Designing a minibinder for the PPC domain of AT-hook motif nuclear-localized protein 25

The binder covers a patch of beta strands and proline-rich loops, where hydrophobic side chains lie among small polar ones and accessible backbone groups. This surface belongs to the PPC domain of AT-hook motif nuclear-localized protein 25 from Arabidopsis thaliana. Every structure and effect described here is computed, and none is measured.

Target sequence: PNVLRSHVLEVTSGSDISEAVSTYATRRGCGVCIISGTGAVTNVTIRQPAAPAGGGVITLHGRFDILSLTGTALPPPAPPGAGGLTVYLAGGQGQVVGGNVAGSLIASGPVVLMAASFANAVYDRLPIEEEETPPPRTTGVQQQQPE

Starting binder, 94 residues: SKGLILNILNASGAKGMSAELIRNRVDYVEEKMEEIKKTGGKYVFPPIVIVDDNIDKELLKELKEKADVIKAKDLSFDEIVEKISEIIERKKSQ

The starting binder meets the target through its first strand, the nearby loops, and its first and third helices. Each mutant is made from the best design so far, called the incumbent, and compared with it.

1. What does R25Q do in the binder's first helix? It is expected to enhance affinity, and the mutant becomes the incumbent. Arg25 hydrogen-bonds to target Thr86 and Asn100. Gln25 keeps both partners and adds a bond to target Tyr88, so the shorter, neutral amide may fit this polar cluster better. Binder Tyr28 also settles against target Asn100, while binder Leu21 leaves target Pro49.

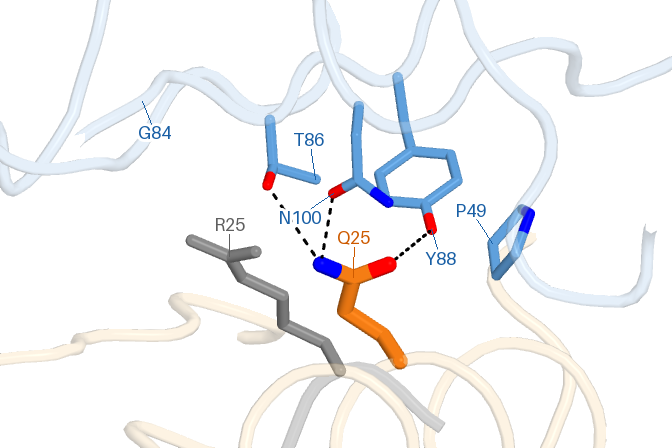
R25Q near target Thr86, Tyr88 and Asn100, with the old side chain gray, the new one orange and target residues blue. Here and below, any dashes link polar atoms that lie close in one sampled model; the discussion ignores those that don't recur across predictions.

2. How does G40Y, farther along that helix, fare? A slight enhancement of affinity is expected, and the mutation is carried forward. Gly40 has no lasting contact with the target, whereas Tyr40 rests on target Pro79. Aromatic rings sit well against proline, and covering this nonpolar spot plausibly supplies the gain.

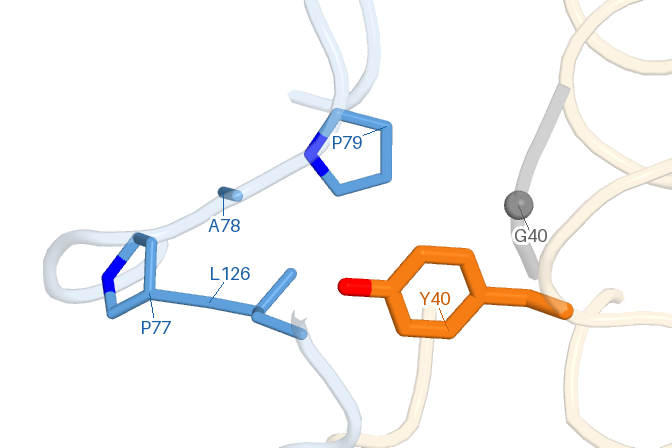
G40Y beside target Pro77, Ala78 and Pro79.

3. What follows from L4D in the binder's opening loop? It is expected to reduce affinity slightly, so Leu4 stays. Both side chains lie against target Phe118, but a carboxylate is probably a poorer partner for that ring. Binder Lys2 gains contacts with target Gly29, Gly31 and Pro75, apparently without making up the difference.

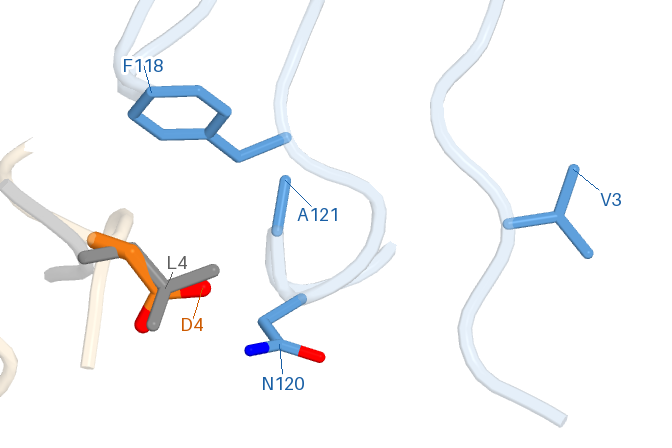
L4D with target Val3, Phe118 and Asn120.

4. Does reversing a charge with K2D matter? Predicted affinity is about the same, and the incumbent stands. Binder Lys2 only grazes target Val122 and Tyr123, and Asp2 has no regular partner, so there seems little to lose. New contacts nearby, including binder Ile5 with target Tyr123, bring no clear benefit.

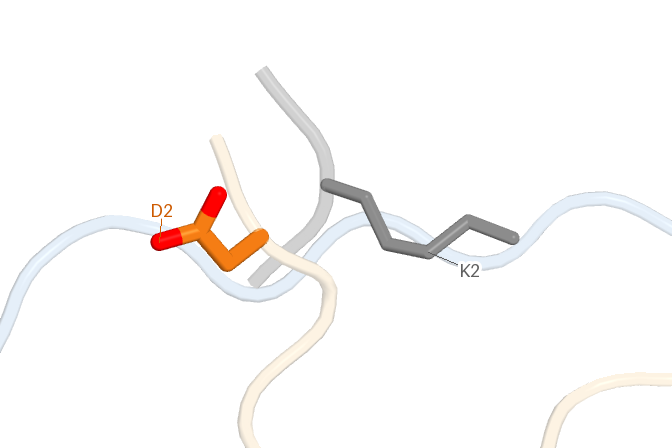
K2D, with the old binder overlaid on the new model and no target residue near enough to draw.

5. What happens when S1V, I8Y and G16Y come together? They are expected to reduce affinity greatly and are discarded. In the incumbent, Ser1 bonds to the backbone of target Val122, Ile8 touches target Cys33 and makes a backbone hydrogen bond to Thr70, and Gly16 skims target Val96. The mutant cannot be placed reliably on the target. Tyrosine might crowd the binder's strand, but no single mutation can be blamed.

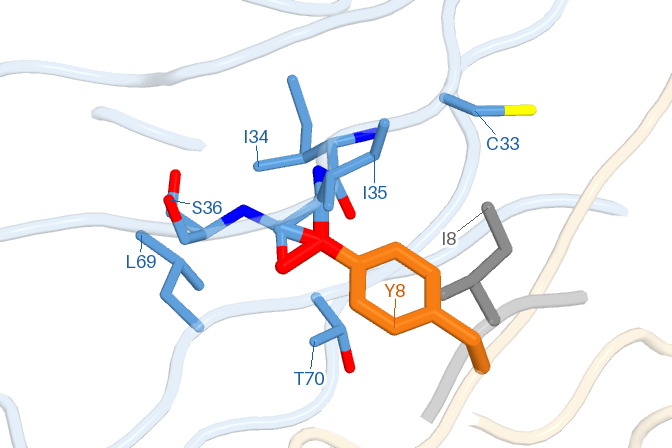
I8Y among target Cys33, Ile35 and Thr70.

6. What does Y40V change? Affinity is expected to hold roughly level, and Tyr40 is retained. Valine still reaches target Pro79, suggesting that a nonpolar side chain can serve here without a ring. Elsewhere, gains such as binder Ile8 against target Ile35 accompany the loss of binder Gln25's packing against target Thr86.

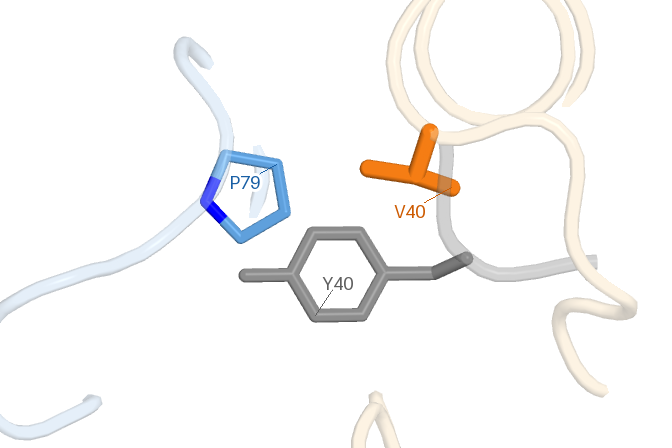
Y40V beside target Pro79, with the old binder superimposed on the new model.

7. How do L4D, N7I and Y40G behave as a set? A large reduction in affinity is expected, and none is kept. The incumbent's Leu4 and Tyr40 cover target Phe118 and Pro79, while its Asn7 brushes target Thr72 and Ala82. No dependable bound arrangement emerges for the mutant. Earlier comparisons slightly disfavor both Asp4 and Gly40, so their costs may compound, but N7I is not tested alone.

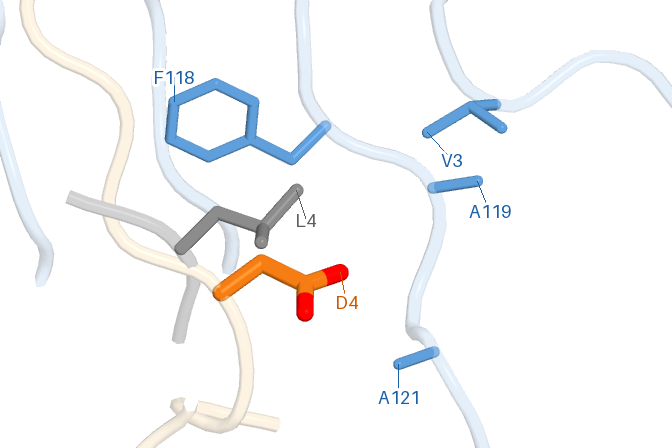
L4D near target Val3, Phe118 and Ala121.

8. What comes of Y28H in the first helix? No appreciable change in affinity is predicted, leaving the incumbent in place. Binder Tyr28 leans on target Asn100, whereas His28 hydrogen-bonds to it, perhaps an even trade. Binder Leu4 gains backbone bonds to target Val141 and Gln142, while binder Gln25 stops packing against target Thr86.

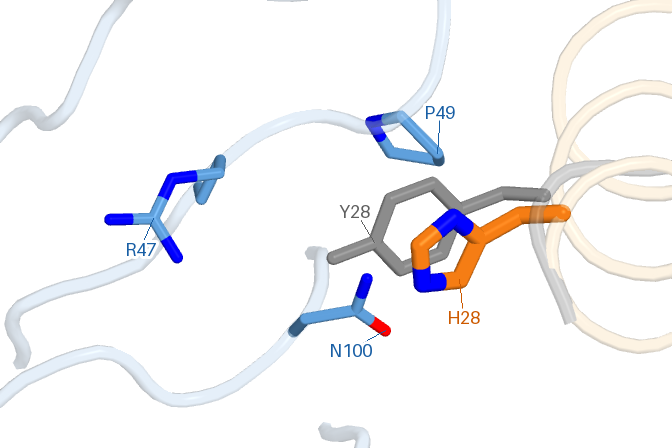
Y28H with target Arg47, Pro49 and Asn100.

9. What is the effect of S1H, L4W and F77Y? The trio is expected to reduce affinity and is set aside. Binder residue 1 moves from target Val122 to Pro77 and Pro79, and binder residue 4 exchanges target Phe118 for a backbone bond to Asn120. In the third helix, Tyr77 keeps target Ile35, Met114 and Ala115, adds a bond to the Ala115 backbone and loses Ser6. The lost packing may outweigh the new bonds, though the mutations cannot be separated.

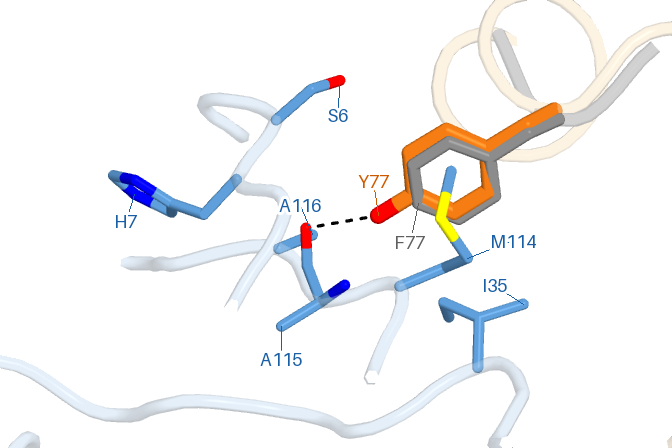
F77Y among target Ser6, Ile35, Met114 and Ala115.

10. Where do G3E, Y40W and F77V lead? They are expected to reduce affinity sharply, so the incumbent remains. Beforehand, binder Gly3 lies at the fringe of target Val122 and Tyr123, binder Tyr40 meets target Pro79, and binder Phe77 covers the patch around target Met114. The mutant's placement is too uncertain for its contacts to explain the loss.

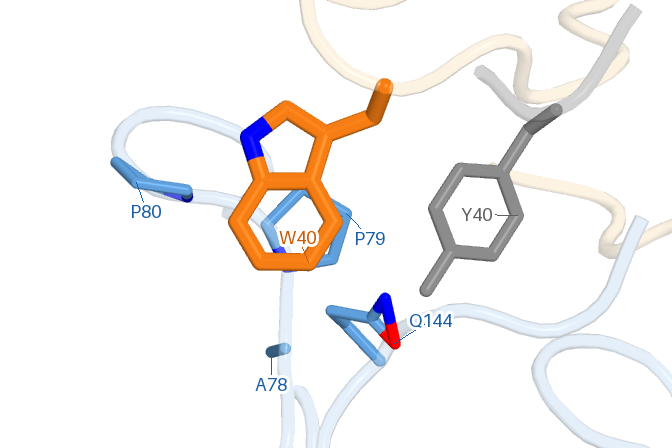
Y40W near target Ala78, Pro79 and Pro80, with the old binder laid over the new model.

11. What about F77S alone? Expected affinity hardly moves, and Phe77 stays. Serine keeps target Met114 but gives up Ser6, Ile35 and Ala115. Meanwhile binder Tyr40 gains target Pro80 and Tyr123, and binder Leu6 gains target Cys33. Either these compensate, or the phenyl ring contributes less than its broad footprint suggests.

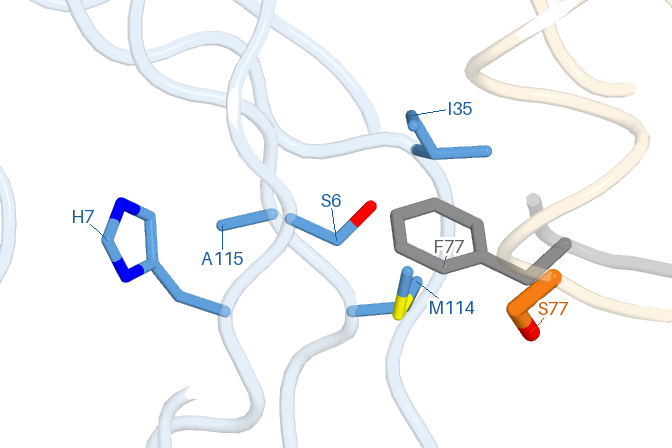
F77S with target Ser6, Ile35, Met114 and Ala115.

12. Does S1D, at the binder's tip, make a difference? It is predicted to leave affinity much as it is, and is not adopted. Ser1's hydrogen bond to the backbone of target Val122 disappears, and Asp1 finds no stable replacement, while binder Tyr28 picks up target Arg47. A bond at a presumably mobile chain end may be worth little.

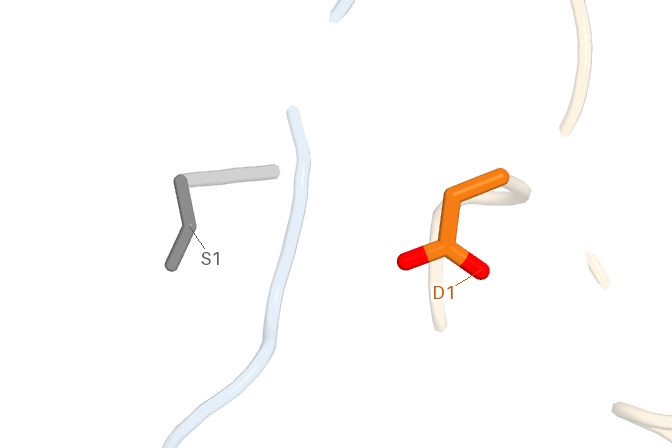
S1D, with the old binder overlaid on the new model and no target residue within drawing range.

13. How does the mutant with L4I, Y28F and F77L compare? Its expected affinity roughly matches that of the incumbent, which stays. Binder residue 4 shifts from target Phe118 to Asn2, Phe28 still meets target Asn100, and Leu77 holds target Ser6 and Met114 but loses Ile35 and Ala115. The hydroxyl of binder Tyr28 seems dispensable here, though added contacts from binder Leu21 and Tyr40 could mask losses.

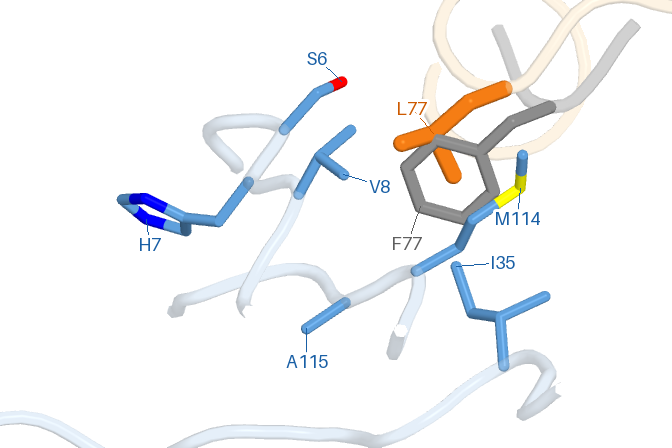
F77L near target Ser6, Ile35 and Met114.

14. What does G3D bring to the opening loop? Essentially unchanged affinity is expected, so Gly3 remains. Glycine scarcely reaches target Val122 and Tyr123; aspartate rests against Val122 but also approaches the negative charge of target Asp124. That repulsion, and a lost bond between binder Asp78 and target Ser6, may cancel the added packing.

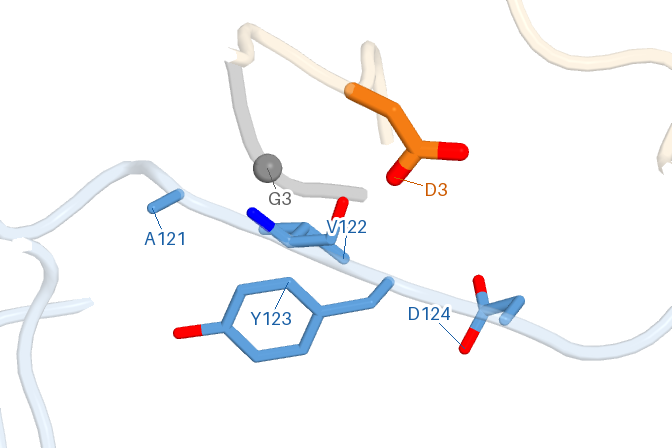
G3D beside target Val122, Tyr123 and Asp124.

15. What results from M17I, E82D and K92L? Together they are expected to enhance affinity, and all three enter the incumbent. In a binder loop, Ile17 lies against target Tyr88 as Met17 does. Positions 82 and 92, in the binder's third helix, have no persistent target contact before or after. The less flexible isoleucine might help, but the contacts neither explain the gain nor identify its source.

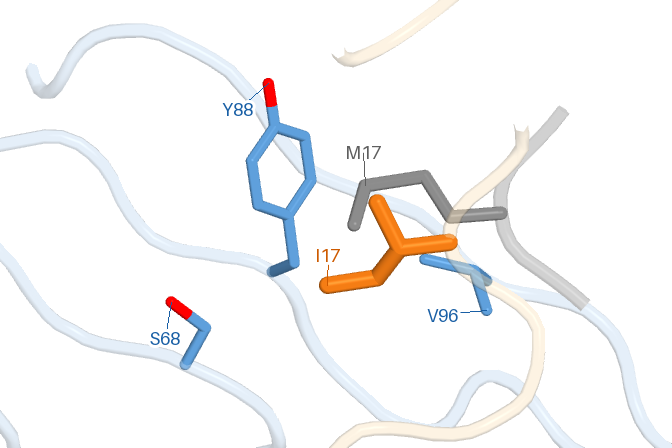
M17I with target Ser68, Tyr88 and Val96.

16. How do S1V, L4I and Y28T affect this incumbent? They are expected to reduce affinity substantially and are dropped. Binder Ser1 and Leu4 now lack lasting contacts, whereas Val1 reaches target Ala78 and Pro79, and Ile4 target Phe118. However, Thr28 only brushes target Pro49 and Asn100, the binder shifts, and its Gln25 loses the bonds to target Thr86 and Asn100. Removing the ring that rests on Asn100 may unsettle this cluster, although Y28T is not isolated.

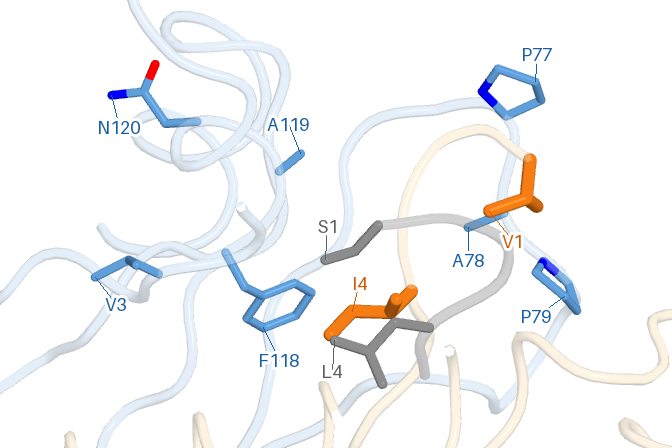
L4I and S1V near target Ala78, Pro79 and Phe118.

17. What does Y40G do by itself? This reversion is expected to reduce affinity, so Tyr40 stays. The tyrosine now covers target Pro79 and Pro80, and glycine holds neither. The binder moves, gaining contacts at its tip but separating its Ile17 from target Tyr88, its Ile84 from target Ile35 and its Ile88 from target Leu4. A side chain here may therefore help seat the whole binder.

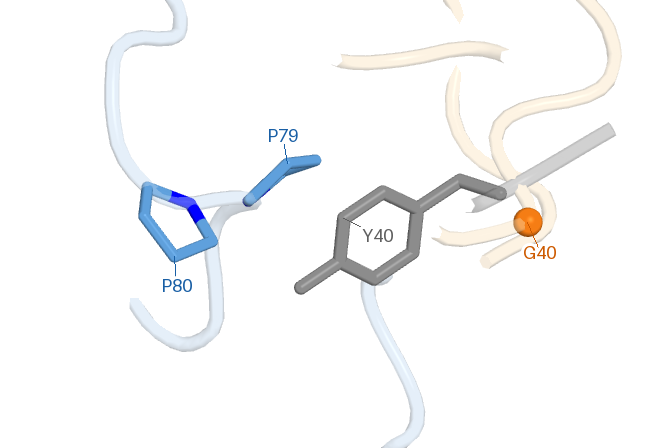
Y40G beside target Pro79 and Pro80.

18. What is the outcome of N10H, A14V and N24F? Reduced affinity is expected, and the incumbent is kept. Binder His10 preserves Asn10's bonds to target Ile35 and Ser68 and adds Thr70. Binder Val14 extends from target Leu67 to Tyr88 and Val96. Binder Phe24 spreads over the target loop around Pro49, which Asn24 hardly meets. Yet the binder shifts, and its Gln25 loses the bonds to target Thr86 and Asn100, so the extra bulk may displace more useful interactions.

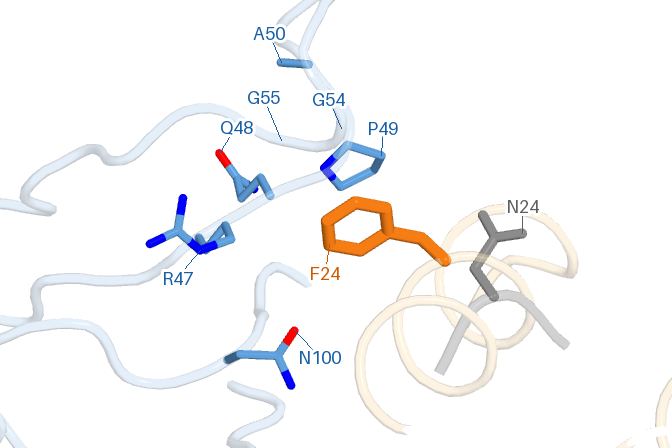
N24F among target Arg47, Gln48, Pro49, Gly54 and Gly55.

The best design overall is mutant 15, carrying R25Q, G40Y, M17I, E82D and K92L. Its predicted affinity is far better than that of the starting binder, and its interface is modelled with moderate confidence.

Final sequence: SKGLILNILNASGAKGISAELIRNQVDYVEEKMEEIKKTYGKYVFPPIVIVDDNIDKELLKELKEKADVIKAKDLSFDEIVDKISEIIERKLSQ

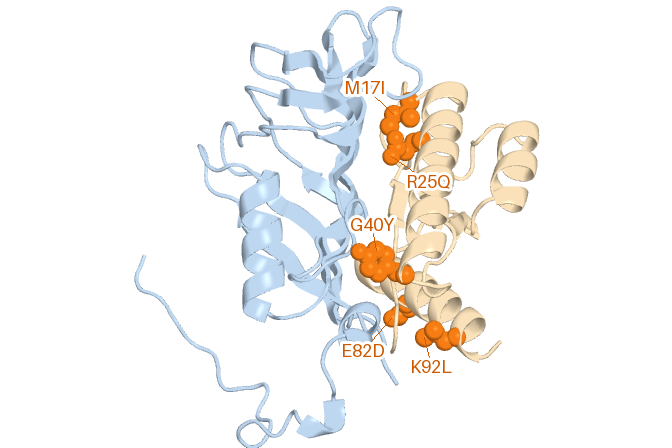
The final complex, with the target pale blue, the binder pale orange and side chains that differ from the start as orange spheres.

The predictions favor a binder whose Leu6, Ile8 and Asn10 make backbone hydrogen bonds with target Thr72, Thr70 and Ser68. Nonpolar side chains surround this strand: binder Ile17 and Leu21 on target Tyr88, binder Ile36 on target Pro79 and Ala82, and binder Val81, Ile84 and Ile88 on target Leu4. Binder Phe77 covers the patch around target Met114, although serine is tolerated there.

In the binder's first helix, they favor glutamine at 25 for target Thr86 and Asn100, an aromatic ring at 28 beside Asn100, and a side chain at 40 that can cover target Pro79, with tyrosine and valine about equal. Binder Ile17, Asp82 and Leu92 are supported only as a group.

Acidic residues at the binder's first three positions offer no predicted gain. The predictions argue against glycine at 40, mildly against aspartate at 4, and against combinations that add contacts while pulling Gln25 away from its polar partners on the target.